# Mutating a nanobody against a STAS domain protein

The target is a STAS domain-containing protein from Nocardioides.

Target sequence: MHFHQFTAVQHGDAVTLGGVIDELSLHELRTVLEHKVGKGALVVDLSHVEYLASIGVNELVAALRRAPSDSPVTLRAVRGSIAQVVMEMNGLPHATELTLPVEERSREVEAH

Starting nanobody, numbered sequentially along its chain: QVQLQESGGGLVQAGGSLRLSCAASGTTVSIRANGWYRQAPGKEREFVATILPNGKTDYADSVKGRFTISRDNAKNTVYLQMNSLKPEDTAVYYCAVFNLGKISGIYWGQGTQVTVSS

This is the structural model for those sequences.
Amino acid sequence: MHFHQFTAVQHGDAVTLGGVIDELSLHELRTVLEHKVGKGALVVDLSHVEYLASIGVNELVAALRRAPSDSPVTLRAVRGSIAQVVMEMNGLPHATELTLPVEERSREVEAH
Amino acid sequence: QVQLQESGGGLVQAGGSLRLSCAASGTTVSIRANGWYRQAPGKEREFVATILPNGKTDYADSVKGRFTISRDNAKNTVYLQMNSLKPEDTAVYYCAVFNLGKISGIYWGQGTQVTVSS
């Protein structure tokens, strides 16, 4: 299978992650989360993540743990996506969606 | 080195049944999440069923109650029992074994065609 480069697309209180989350992309993931966590409620959508290594799972756990109660982090993924299965296997709390989020459709329509 | 070989597909009339098999080599299915996904012409690959190492299962709403995922650890094989088949179940069915290690997230089989005639 061909994997895409790590991406993080930010829209308001949501961040859509994609591609590979591993040792090579961990710094970028960490930077995005450090900028967003604690600054209002945050949704992290992992539906387009193609690979989620255990080091990436640990970074997501850390973000959940350090989020203030008034600025929670919600992990989200489409049911059956790679990230959803990985989060389920690791007992990581997350919201499960049946279809892609509206942010994905808006991005495809090019709303610069 | 990981190989997944699906079998059991074919042509069947609506209301019929098929059992898909996914024989794995180079990996151990019992300690990993396993799944079945399908892709109809002109559509994206969609989730059908998963089974976790602890035996917990999940299903797409469209197949719940009709399809059952299971595995035989001694044969290192994952199954999908498909009952009450409908024309909308027509697709190529892919076996998946989830690798939580270093490089790839999913090993995929080559797929097996399921065609349900009305």

All structures and binding outcomes here come from computed models of the complex, not from measurement.

## Step 1: I106R

In CDR3, I106 rests against target I82. Does I106R make the association less stable? Yes, it is predicted to be far less stable, and the starting design remains the current lead. The variant has no reliable placement, perhaps because a charged side chain replaces a hydrophobic contact.

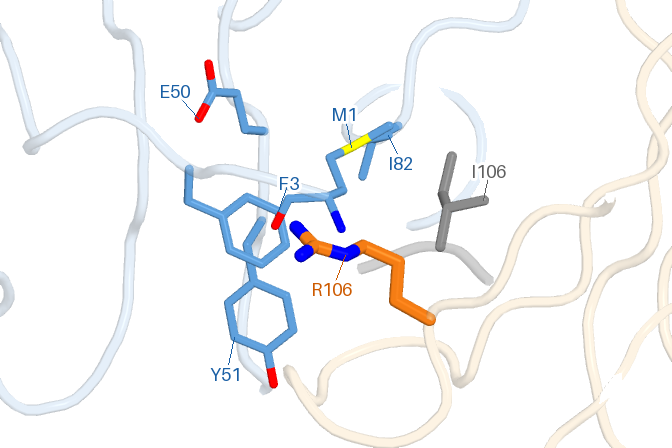
I106R overlaid on the earlier pose near target Y51 and I82, with the old side chain gray, the new one orange and target residues blue. Throughout, dashed lines are the polar contacts of just the one model drawn; a bond that most other predictions lack is treated as absent in the text.

## Step 2: L52I, K102R, S104Q

Binder L52 in CDR2 grazes target E88 and M89. In CDR3, K102 has no steady partner and S104 brushes target Y51. Do L52I, K102R and S104Q loosen the hold? No, the predicted hold is firmer, and all three enter the current lead.

I52 now sits against target E88 and M89, and R102's backbone hydrogen-bonds to target Y51. Q104 lies along target Y51 and L52, hydrogen-bonding to the latter's backbone. Elsewhere, binder A33 and L100 leave target M89, while L100 gains target V85. Better reach may help, but no single mutation can take the credit.

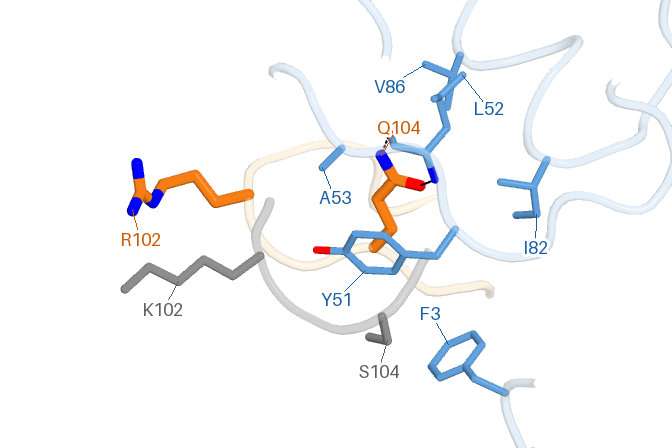
S104Q and K102R beside target Y51, L52 and I82.

## Step 3: Q104D

Q104 touches target Y51 and L52 and bonds to the L52 backbone. Does Q104D cost us anything? Yes, predicted binding falls, so glutamine stays. The pose shifts, and D104 offers only a hydrogen bond from its own backbone to target Y51. Aspartate is shorter and cannot donate a side-chain hydrogen bond, which may explain the loss.

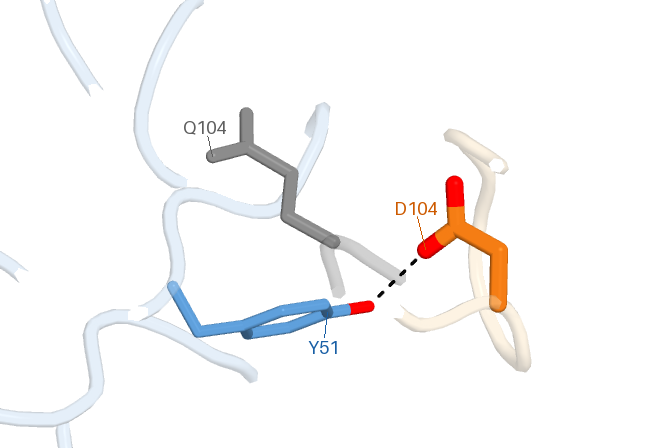
Q104D near target Y51, with the old binder overlaid on the new pose.

## Step 4: L100V

L100 in CDR3 meets target V85 and V86. Would a colleague be right to expect poorer binding from L100V? Yes, modelled binding is weaker, and leucine stays. V100 touches target M89 instead, suggesting that a side chain branched close to the backbone cannot reach the same spot.

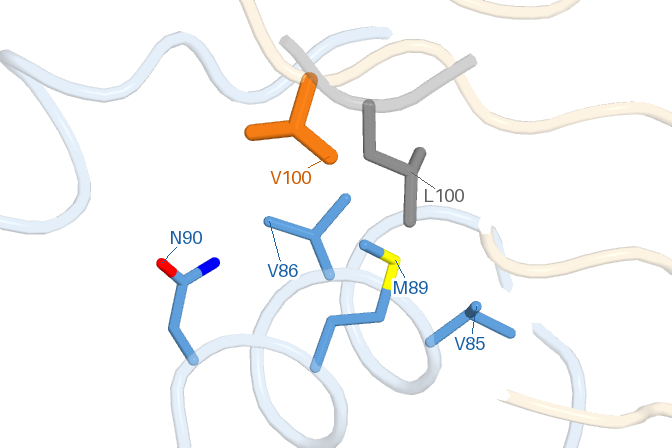
L100V among target V85, V86 and M89.

## Step 5: D58N

D58 in CDR2 lies against target R79 and forms a salt bridge with it. Does D58N destabilize the complex? No, it is predicted to be more stable, and this becomes the current lead. N58 only skims target Q84 and E88, though later models put it against R79. Removing a negative charge near E88 may outweigh losing the salt bridge.

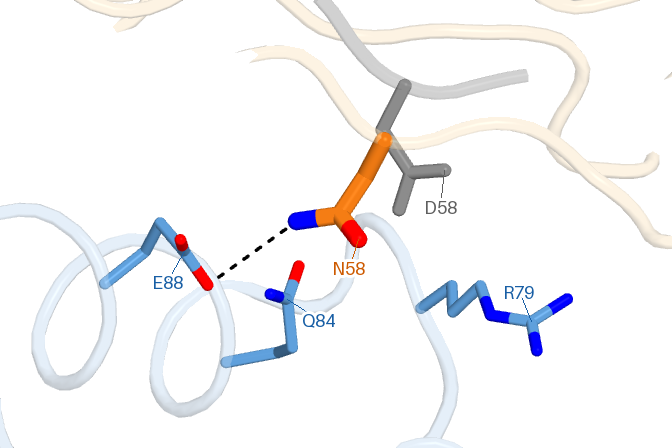
D58N near target R79, Q84 and E88.

## Step 6: N54S

N54 in CDR2 has no lasting contact with the target. May I ask whether N54S reduces the hold? No, the computed hold is about the same, and the current lead is unchanged. Serine finds no partner either, which probably explains the indifference.

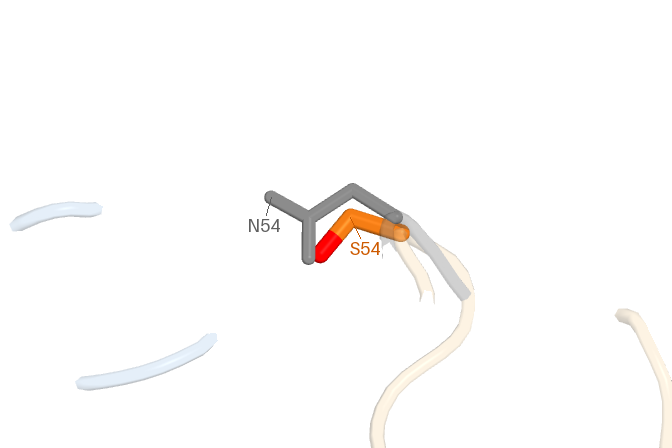
N54S, with no target residue close enough to draw.

## Step 7: I106R

I106 still leans on target I82. Does I106R cost binding in this background? No, predicted binding improves, and arginine joins the current lead. R106 hydrogen-bonds to the backbone of target G80. The same mutation fared far worse in step 1, so the intervening changes presumably position the binder to use it.

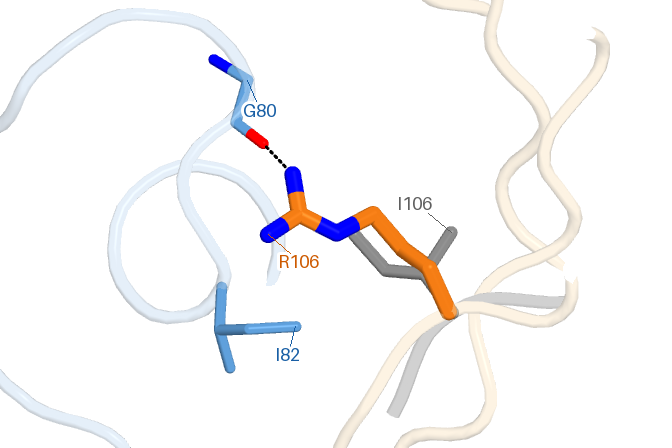
I106R beside target G80 and I82.

## Step 8: I31T, I52L, N99D

I52 presses against target E88 and M89, while I31 in CDR1 and N99 in CDR3 have no regular partners. Is it true that I31T, I52L and N99D together bind more poorly? Yes, far more poorly in the prediction, so none is kept. No dependable pose emerges. Undoing I52 may contribute, but the other mutations could disturb their loops.

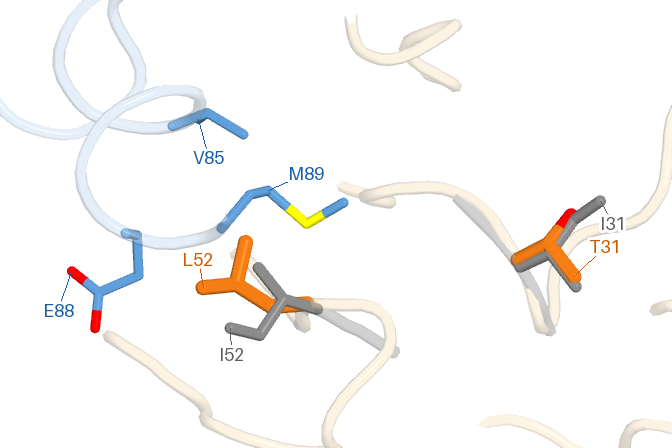
I52L and I31T overlaid on the earlier pose, with target V85, E88 and M89.

## Step 9: L100I

L100 now rests on target V86. Does L100I make the association less stable? Yes, predicted stability drops sharply, and leucine stays. I100 touches both target V86 and M89, so the contacts alone do not explain this. Like valine, isoleucine branches near the backbone, which may suit this loop poorly.

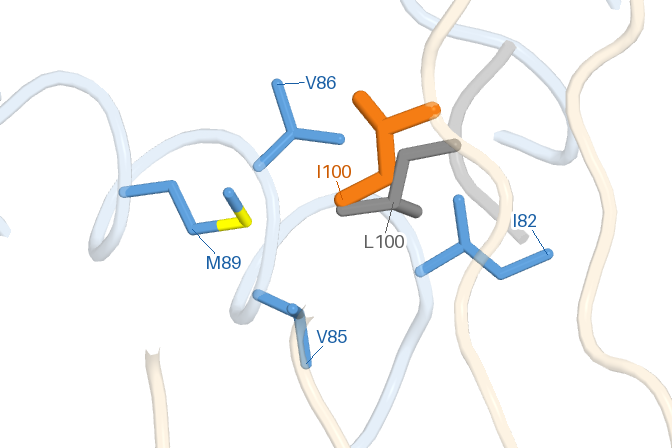
L100I among target I82, V85, V86 and M89.

## Step 10: R106Y

R106 bonds to the backbone of target G80. Does R106Y weaken the grip? Yes, the modelled grip is much weaker, so arginine remains. Y106 keeps the bond, but the pose shifts, and binder F98 takes over target V86 from L100. A rigid ring may reach G80 only by displacing the binder.

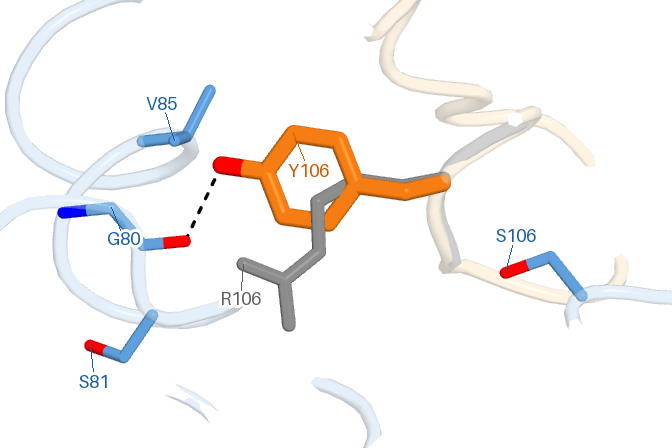
R106Y near target G80, S81 and V85, with the old binder overlaid on the new pose.

## Step 11: K56L, N58L, F98L

In CDR2, K56 forms a salt bridge with target E88, and N58 touches target R79. F98 in CDR3 covers target I82 and V85. Is there a price for K56L, N58L and F98L? Yes, a large predicted loss, and all are dropped. The binder cannot be placed with confidence. Losing the charge pair, the polar amide or the ring could each be responsible.

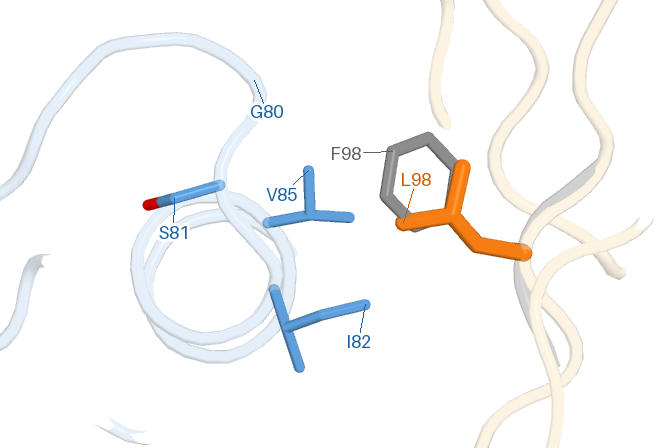
F98L overlaid on the earlier pose near target I82 and V85.

## Step 12: I103L

I103 in CDR3 only grazes target Y51. Suppose a colleague thinks I103L binds more poorly: do you agree? Predicted binding is comparable, and the current lead keeps isoleucine. L103 lightly touches target F3 and Y51, so either hydrophobic shape seems acceptable here.

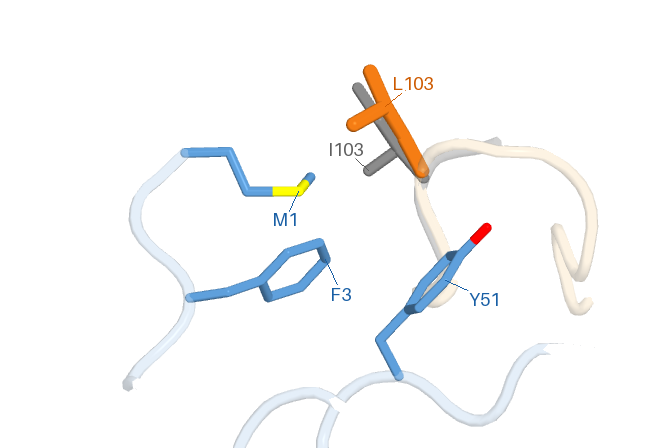
I103L near target M1, F3 and Y51.

## Step 13: N58Y

N58 sits against target R79. Does N58Y destabilize the association? Yes, severely in the model, so asparagine stays. No trustworthy pose is found. Tyrosine may be too bulky for the space bordered by target R79, Q84 and E88.

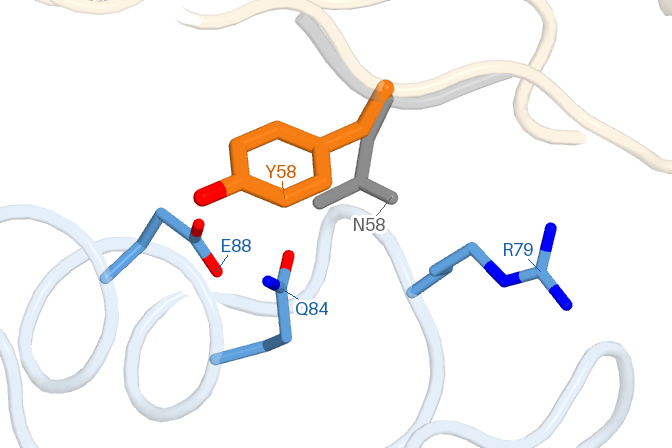
N58Y overlaid on the earlier pose near target R79, Q84 and E88.

## Step 14: A33Y, L100A, R102Y

A33 in CDR1 skims target V85 and M89, L100 rests on target V86, and R102 brushes target Y51. Do A33Y, L100A and R102Y reduce the hold? Yes, the predicted hold is greatly reduced, and none carries forward. The variant's placement is uncertain. Crowding from the rings or a gap left by alanine are plausible causes that we cannot separate.

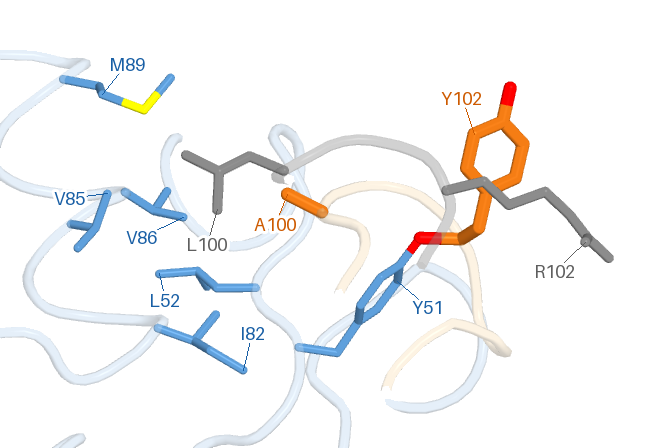
L100A and R102Y with target Y51, V85, V86 and M89.

## Step 15: F98I

F98 spans target I82 and V85. Does F98I cost us binding? Yes, the computed cost is large, and phenylalanine stays. I98 keeps target V85 but loses I82, while binder L100 picks up target M89. The broad ring is probably needed to cover both residues.

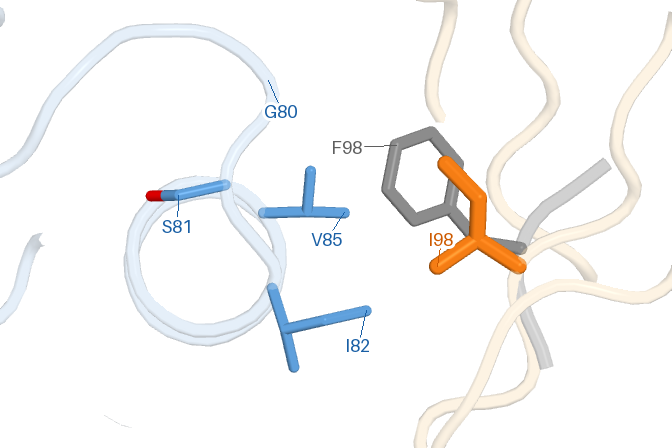
F98I beside target I82 and V85.

## Step 16: Y59S, G101D, R106K

In CDR2, Y59's backbone bonds to target R79. In CDR3, G101 grazes target Y51, and R106 bonds to target G80. Should we expect poorer binding from Y59S, G101D and R106K? Yes, predicted binding is weaker, and the current lead stands. All those contacts survive, and binder L100 gains target I82, so the contacts leave this loss unexplained.

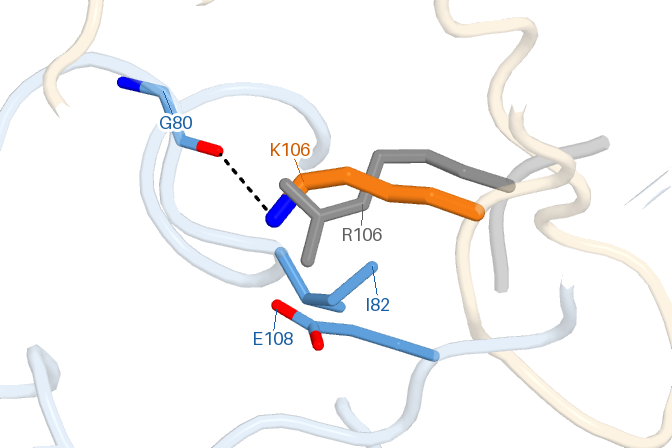
R106K near target G80 and I82.

## Step 17: I103T

I103 lightly touches target Y51. Does I103T make the complex less stable? Yes, it is predicted to be much less stable, so isoleucine stays. T103 has no steady contact, and the pose shifts. Since leucine was tolerated, hydrophobic bulk here may help seat CDR3.

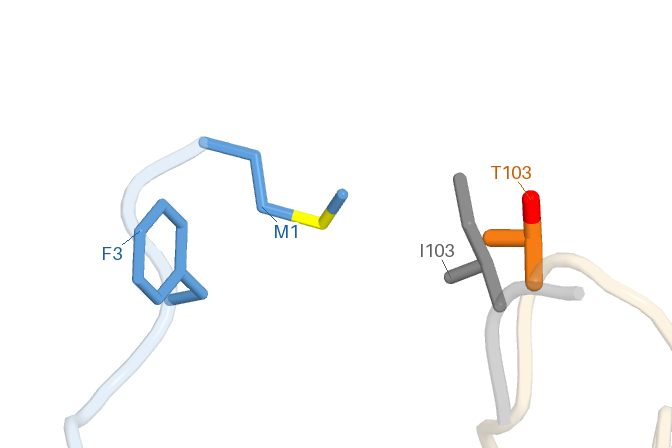
I103T near target M1 and F3.

## What this target wants

The best design comes from step 7 and carries L52I, D58N, K102R, S104Q and I106R. It is predicted to bind far better than the start, with moderate confidence in the modelled interface.

Final sequence: QVQLQESGGGLVQAGGSLRLSCAASGTTVSIRANGWYRQAPGKEREFVATIIPNGKTNYADSVKGRFTISRDNAKNTVYLQMNSLKPEDTAVYYCAVFNLGRIQGRYWGQGTQVTVSS

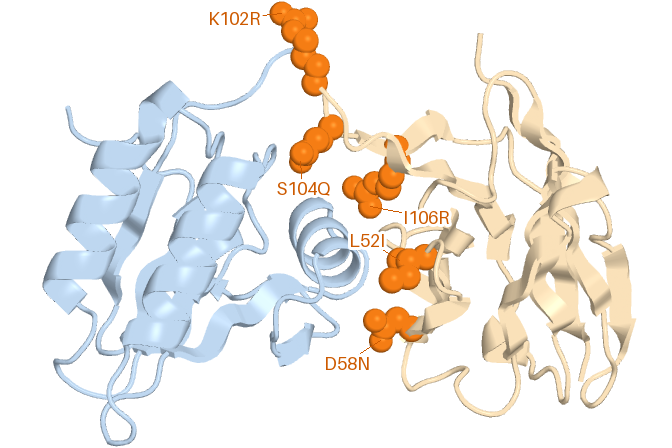
The final complex, with the target pale blue, the binder pale orange and the changed side chains as orange spheres.

The predictions favor hydrophobic cover for the target's helical face: aromatic F98 over target I82 and V85, L100 on target V86, and I52 and P53 against target M89. Binder K56 pairs with target E88, though it is never tested alone.

Around the target's R79 and G80 loop, they favor a small, neutral amide at binder 58 and, given the other retained mutations, arginine at binder 106. Binder Y37, F47, Y59 and D61 also contact this loop throughout the lead's start and finish. Near target Y51 and L52, they favor a long hydrogen-bond donor such as Q104, with isoleucine or leucine beside it at 103.

On the binder, the models argue against valine or isoleucine at 100, losing the ring at 98, tyrosine at 58 or 106, threonine at 103 and aspartate at 104.